# Minibinder design against a Niabella N-acetyltransferase domain-containing protein

The target was an N-acetyltransferase domain-containing protein from Niabella, possibly just one domain of it.

Target sequence: MQNSILRTAAKKDLPAILQLQKLCYLSEAAIYNDDTIEPLTQTIEDLYRSFDNGELFLIAVCNDQITGSVRGVVKKSTGHINKLIVAPSFQNKGIGKQLMTAIETQLAPVNRYELFTGHKSEKNLYLYQKLNYTIYQTRKIHDGLSLVFLEKPGSPLC

Starting binder: NIYLLYIKIYLAMLKYYEANMFRVIALHRKDPGNKELKAEFSAYGAAFLETQAKLEEAKRRAQ

Modelled complex:
Amino acid sequence: MQNSILRTAAKKDLPAILQLQKLCYLSEAAIYNDDTIEPLTQTIEDLYRSFDNGELFLIAVCNDQITGSVRGVVKKSTGHINKLIVAPSFQNKGIGKQLMTAIETQLAPVNRYELFTGHKSEKNLYLYQKLNYTIYQTRKIHDGLSLVFLEKPGSPLC
Amino acid sequence: NIYLLYIKIYLAMLKYYEANMFRVIALHRKDPGNKELKAEFSAYGAAFLETQAKLEEAKRRAQ
């Protein structure tokens, strides 16, 4: 069994992360019939800005290829996690759980973690609830898309 | 195992739909009011999702 290695992304990794992001969110765009969703329209300049402003990017790597990524930032003692992506050929191998566990550890200490996903994103919802996230809000964006917001108590002790 | 062959076929079909969805997305970004491009995205998107479901079923049966 080939193992993915987790590490913090360097700035040079961002173009490959964006490429994977667009591939992974194509499925979401199809689900919601919406080709204008933010993960597909985000630019490399947007990623450089987020990285330079202190957003933490983690990647999973196998055979020198990025197989997954997640990013997060702490604001007002809340760990904000977003853009959990796993390459389609590497899904269902526990990489998403590994990335989530790693980002939660590296963002700690926080009072809470929060994230969101689309209301029809069933694999994401299943994973987050298995990781003890609970839904606390749903927000309608348009007739085809609602965002589901999830939270989990933080690990305040380092 | 016949399902290993189906997996290869569905992966190739997914690549075809992915490429066309990216092409249509780029064109639609430059012409946002174009209803034909929106319809084309919807059609490729529906085919993509159907093929994903078939791929997942083939993977289960190959086990």

Nothing was measured in the lab: the structures and the effect of every swap were computer predictions.

## Helix 2 and the target stretch from S27 to D35

Round 1 made the swap F41W in the binder's helix 2, where the phenylalanine lay against target A29, N33 and D35. In the computational screen, F41W was predicted to weaken binding, and the starting design remained the parent. The tryptophan kept those neighbours and added target A30 and D34, while binder E56 gained a hydrogen bond to target N92. However, binder H28 stopped resting against target D35. The larger ring may have crowded the area around D35, costing more than the added contacts returned.

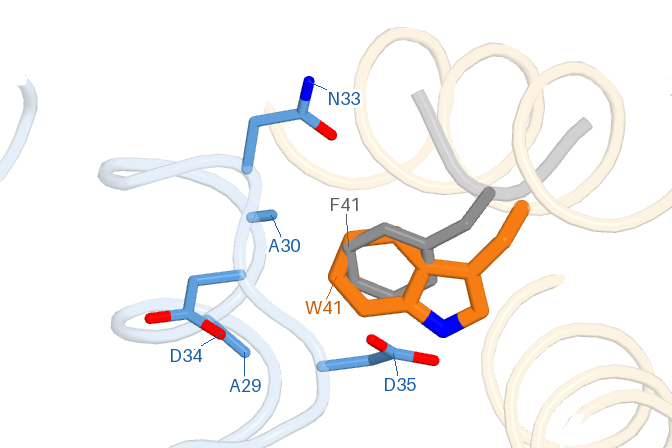
F41W beside target A29, A30 and N33 to D35, with the old side chain gray, the new one orange and target residues blue. Throughout, dashed lines are the polar contacts of just the one model drawn; the text follows the consensus of the predictions, so the two can differ.

Round 2 combined M13Q and G45A. Binder M13, in helix 1, had no lasting contact with the target, and G45, in helix 2, only grazed target A30. The double variant was predicted to perform better against the target than the parent, and both swaps were carried forward. Q13 also stayed off the interface, while the new methyl group of A45 settled against target A30. Filling a small gap with a residue that also favors a helix was a plausible explanation, although neither swap was tested alone.

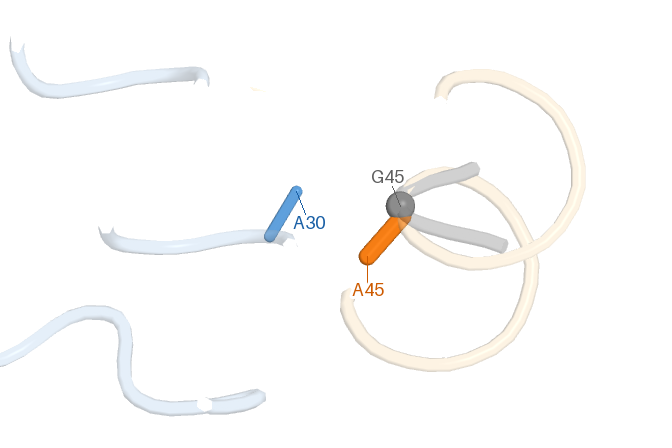
G45A beside target A30.

Round 3 paired K38R with A45M. Binder K38 had hydrogen-bonded to the backbone of target N33, and A45 had rested on target A30. With these swaps, the modelled binder appeared to bind less tightly, so neither was kept. It adopted a different pose, with M45 against target H119 and V148 and R38 just brushing target E122. Methionine may have been too long for the space beside A30, but the arginine could also have contributed to the move.

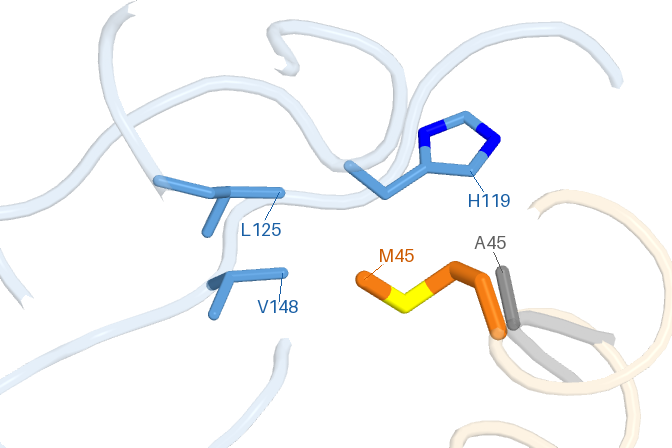
A45M with target H119, L125 and V148, the old binder laid onto the new pose.

Round 4 turned to binder F48, whose ring lay against target S27. The swap was F48Y, which tended to improve predicted binding and became part of the parent. The tyrosine lay against the same serine. Its hydroxyl might have suited a partly exposed, polar spot, but no new hydrogen bond appeared, and the contacts did not explain the gain.

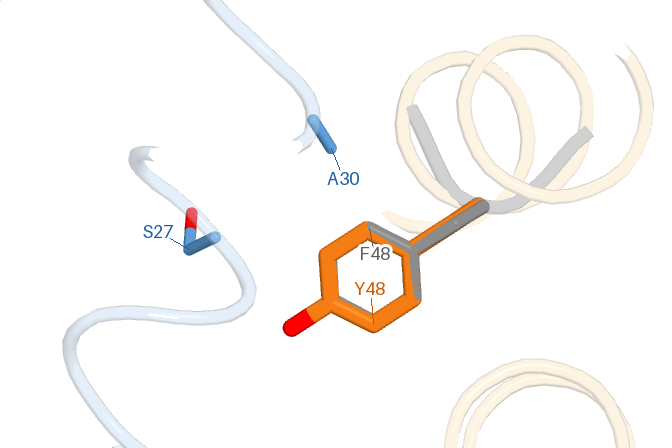
F48Y beside target S27 and A30.

Round 5 tried F41K. In this parent, binder F41 touched target A29, N33, D34 and D35. The change hurt predicted binding badly and was discarded. The variant could not be placed on the target with any confidence, so there were no new contacts to interpret. Lysine might seem a natural partner for two aspartates, but a flexible, charged chain probably could not replace the broad, flat surface of the ring.

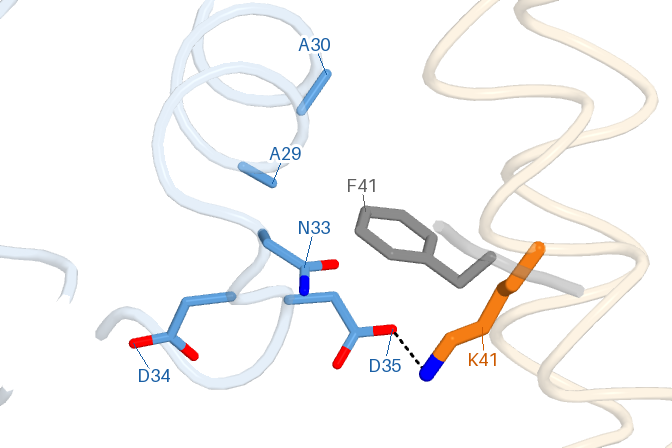
F41K with target A29, A30 and N33 to D35.

## Helix 1 and the far end of helix 2

Round 6 combined F22N and E56D. Binder F22, in helix 1, sat against target K22 and L26, while E56, late in helix 2, had no regular partner on the target. Predicted affinity was severely compromised, and the parent stood. N22 barely reached target L26, D56 remained out of contact, and binder R29 lost a hydrogen bond to the backbone of target L40. Removing the ring from a hydrophobic patch was the likelier cause, though this round could not separate the two swaps.

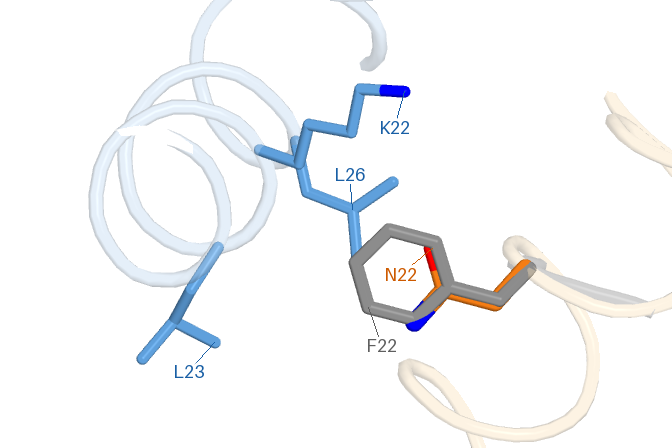
F22N with target K22, L23 and L26.

Round 7 made L14A, at a helix 1 position that did not consistently touch the target. In the screen, L14A was predicted to leave binding about the same, and the parent kept its leucine. The alanine made no steady contact either, which suggested that the interface did not depend on the bulk of this side chain.

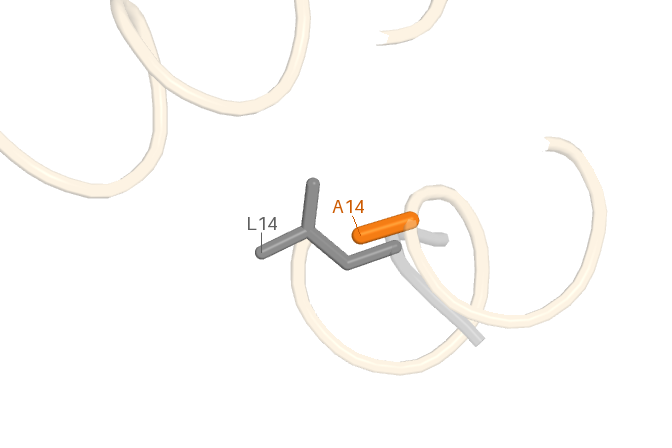
L14A, with no target residue close enough to be drawn.

Round 8 tested E56Q, which removed the charge from a binder glutamate that had no stable contact with the target. The variant performed worse than the parent in the prediction and was not adopted. The glutamine found no partner either, so direct contacts did not account for the loss. A weak attraction to target K123 could have been removed, but that was only a guess.

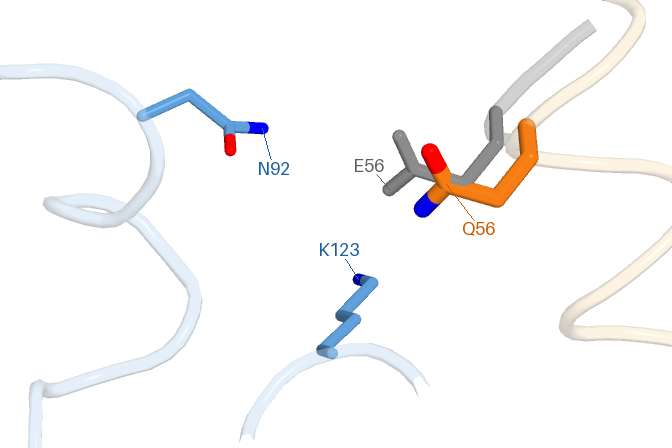
E56Q with target N92 and K123.

Round 9 tried F22N alone, again replacing the binder ring that lay against target K22 and L26. With F22N, the binder was predicted to bind far less tightly, and the swap was dropped. The asparagine only skimmed target L26, and a new contact between binder Y48 and target A30 did not make up for it. F22N was thus enough to cause a large loss without E56D. A short, polar side chain presumably could not cover the leucine and the hydrocarbon part of the lysine as phenylalanine had.

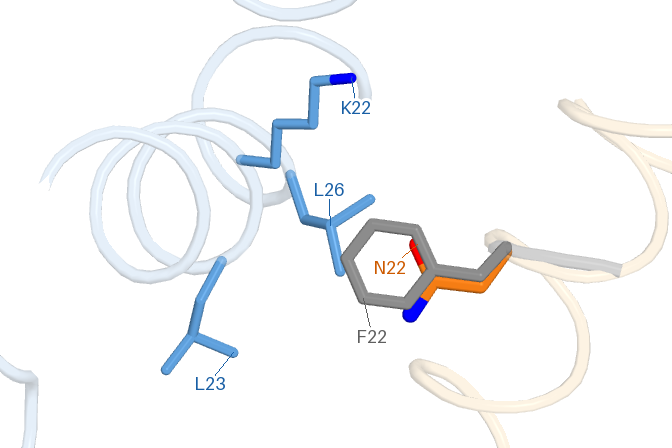
F22N on its own, with target K22, L23 and L26.

## Helix 1 opposite target D35

Round 10 looked at binder H28, which leaned on target D35 and hydrogen-bonded to it. The swap, H28R, tended to improve computed binding, and the variant became the parent. The arginine still lay against D35 and now formed a salt bridge with it. Histidine is mostly uncharged at neutral pH, so a full positive charge on a longer side chain probably made a better partner for the carboxylate.

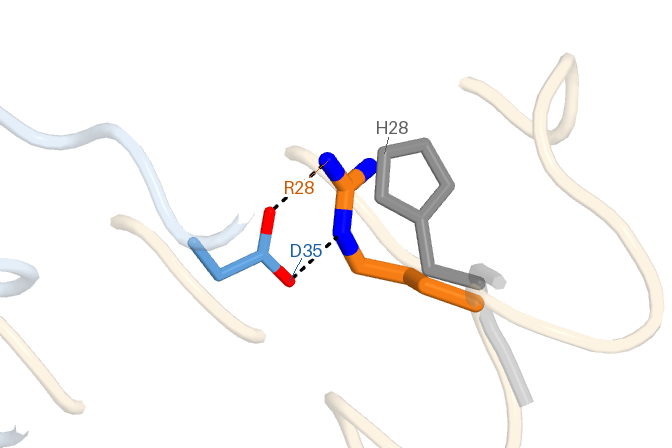
H28R beside target D35.

Round 11 made R28K and R29K together. Binder R28 held the salt bridge to target D35, and R29 lightly touched target D35, L40 and T41. The change hurt predicted binding, so both arginines stayed. K28 preserved the contact and the salt bridge, but K29 had no steady contact, and binder K38 lost its hydrogen bond to the backbone of target N33. Arginine's broad guanidinium group offers more hydrogen bonds than lysine's amine, which may have mattered at either position.

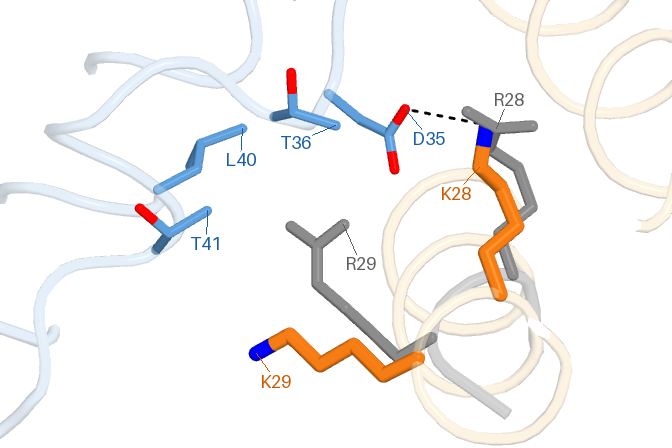
R28K and R29K with target D35, T36, L40 and T41.

Round 12 tried R28I, replacing the binder arginine that lay against target D35 and paired with its charge. Predicted affinity was heavily compromised, and the swap was rejected. No reliable binding arrangement emerged. Unlike histidine, arginine or lysine, isoleucine could offer the aspartate neither a hydrogen bond nor a counter-charge, which likely explained the loss.

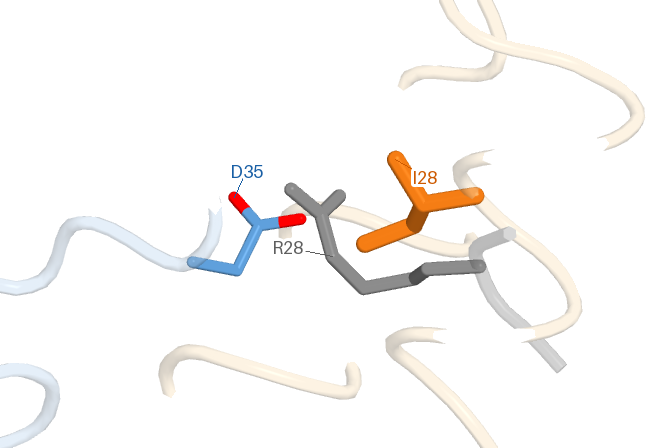
R28I with target D35.

## Nonpolar side chains on both helices

Round 13 combined E18Q and F41L. Binder E18 rested on target L26, and F41 spanned target A29, N33 and D35. In the screen, the pair was predicted to weaken binding greatly, and neither swap was retained. Q18 touched target L23 as well as L26, but L41 reached only D35, and binder R28 no longer lay against that aspartate. The shrunken footprint pointed to F41L, although E18Q was never tested separately. Together with the tryptophan and lysine variants, this suggested that the site suited the size and shape of phenylalanine.

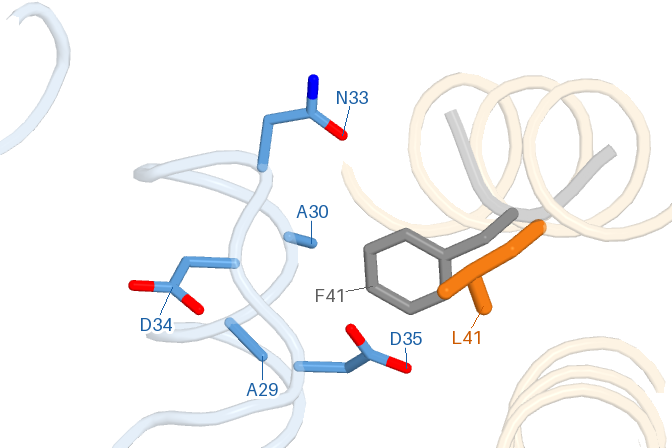
F41L with target A29, A30 and N33 to D35.

Round 14 made I7V early in helix 1, where the isoleucine had no persistent contact with the target. The variant was predicted to perform on par with the parent, which was left as it was. The valine also stayed clear of the target, so losing one methyl group there seemed to matter little.

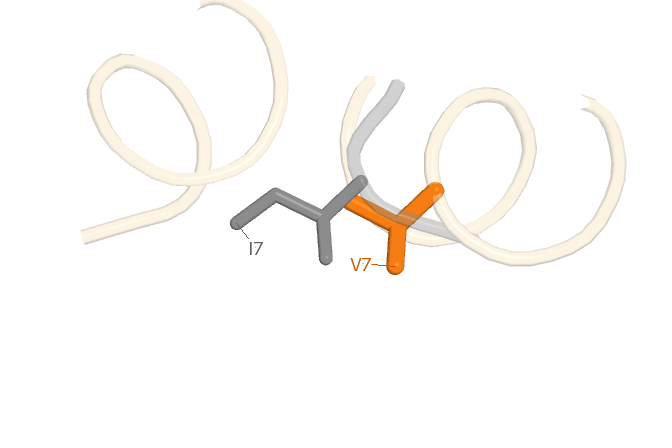
I7V, with no target residue near enough to be shown.

Round 15 paired F22N with I25L. Binder F22 covered target K22, L23 and L26, and I25 lay against target D35. With both swaps, the binder appeared in the prediction to bind much less tightly, and the parent was unchanged. Its position on the target became too uncertain for contacts to be assigned. F22N had already caused a large loss alone, so this round said little about whether leucine could serve at position 25.

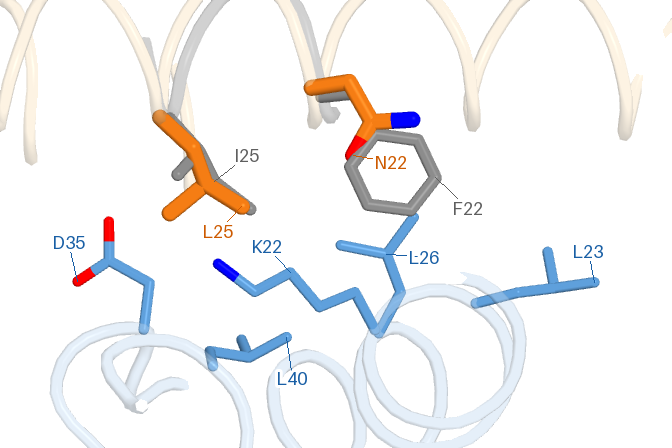
I25L and F22N with target K22, L23, L26, D35 and L40.

## Helix 2 near target A30, I31 and K123

Round 16 introduced A45D and E56D. Binder A45 sat against target A30, and E56 made a glancing contact with target K123. The pair worsened predicted binding sharply and was set aside. The model gave no dependable placement for this variant. An aspartate at position 45 would have pressed a charge against a small nonpolar surface, a probable cause, but a contribution from E56D could not be excluded.

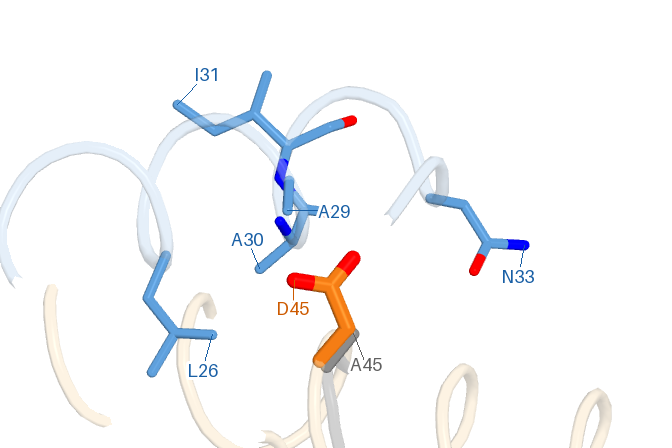
A45D with target L26, A29, A30, I31 and N33, the variant laid onto the earlier design's pose.

Round 17 tried L49M, where the binder leucine nestled against target A30 and I31. The change hurt predicted binding, and leucine was kept. Methionine touched the same two residues, so the contacts gave no clear reason. The branched, less flexible leucine may simply have fitted that surface more snugly.

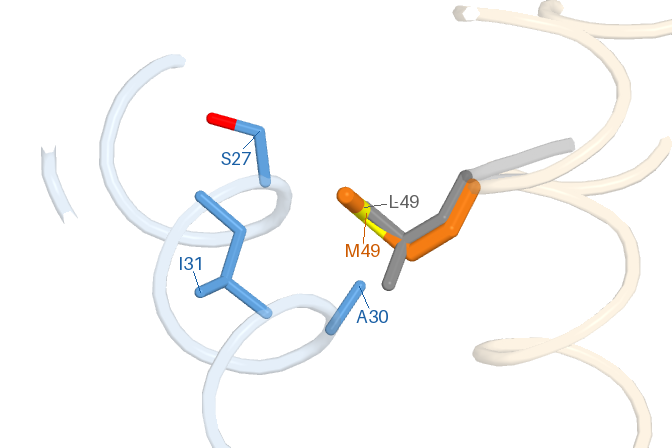
L49M with target S27, A30 and I31.

Round 18 repeated E56Q in the current parent, where binder E56 just brushed target K123. Predicted affinity was essentially unaltered, and the parent was retained. The glutamine made no lasting contact with the target. Because the same swap had been unfavorable in round 8, before H28R, any benefit of the glutamate seemed to be modest or dependent on the rest of the design.

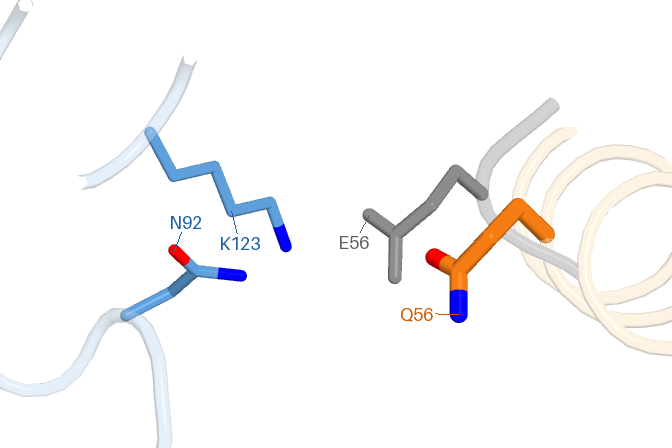
E56Q in the later parent, with target N92 and K123.

## The resulting design

The best design was the parent made in round 10, carrying M13Q, H28R, G45A and F48Y. It had a confidently modelled interface and was predicted to bind far better than the starting design.

Final binder: NIYLLYIKIYLAQLKYYEANMFRVIALRRKDPGNKELKAEFSAYAAAYLETQAKLEEAKRRAQ

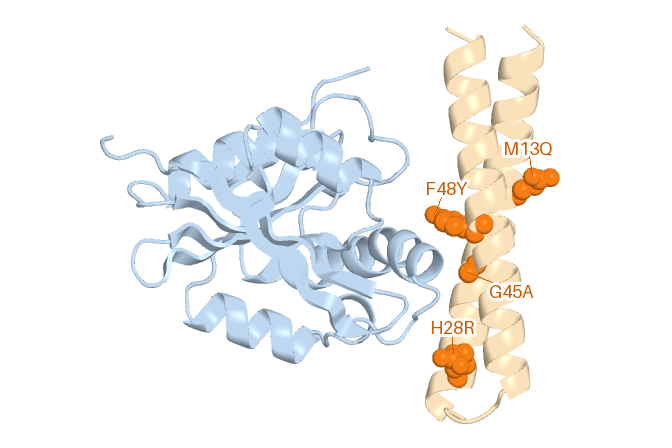
The whole final complex, with the target pale blue, the binder pale orange and the side chains that differ from the start as orange spheres.

## What the target wanted from a binder

The predictions favored phenylalanine at two binder positions: F22 over target K22, L23 and L26, and F41 against target A29, N33 and D35. Beside target D35 they favored a positively charged hydrogen-bond donor at position 28, with arginine appearing in the best design. Along helix 2 they favored a small alanine at 45 against target A30, tyrosine at 48 against target S27, and leucine at 49 against target A30 and I31.

Binder E18 and M21 on target L26, I25 on target D35, and the hydrogen bonds from K38 and S42 to target N33 completed the modelled interface, though none was tested in isolation. Binder positions 7 and 14 tolerated smaller side chains, and the evidence at 56 was mixed.

The predictions argued against a short polar residue at 22, a nonpolar one at 28, a larger ring or a lysine at 41, and methionine at 49. Leucine at 41, a long or charged residue at 45, and lysines at 28 and 29 also looked unfavorable, but were seen only in double swaps. Overall, the predictions favored closely fitting side chains and a charged partner for target D35, while touching more target residues did not by itself make a better design.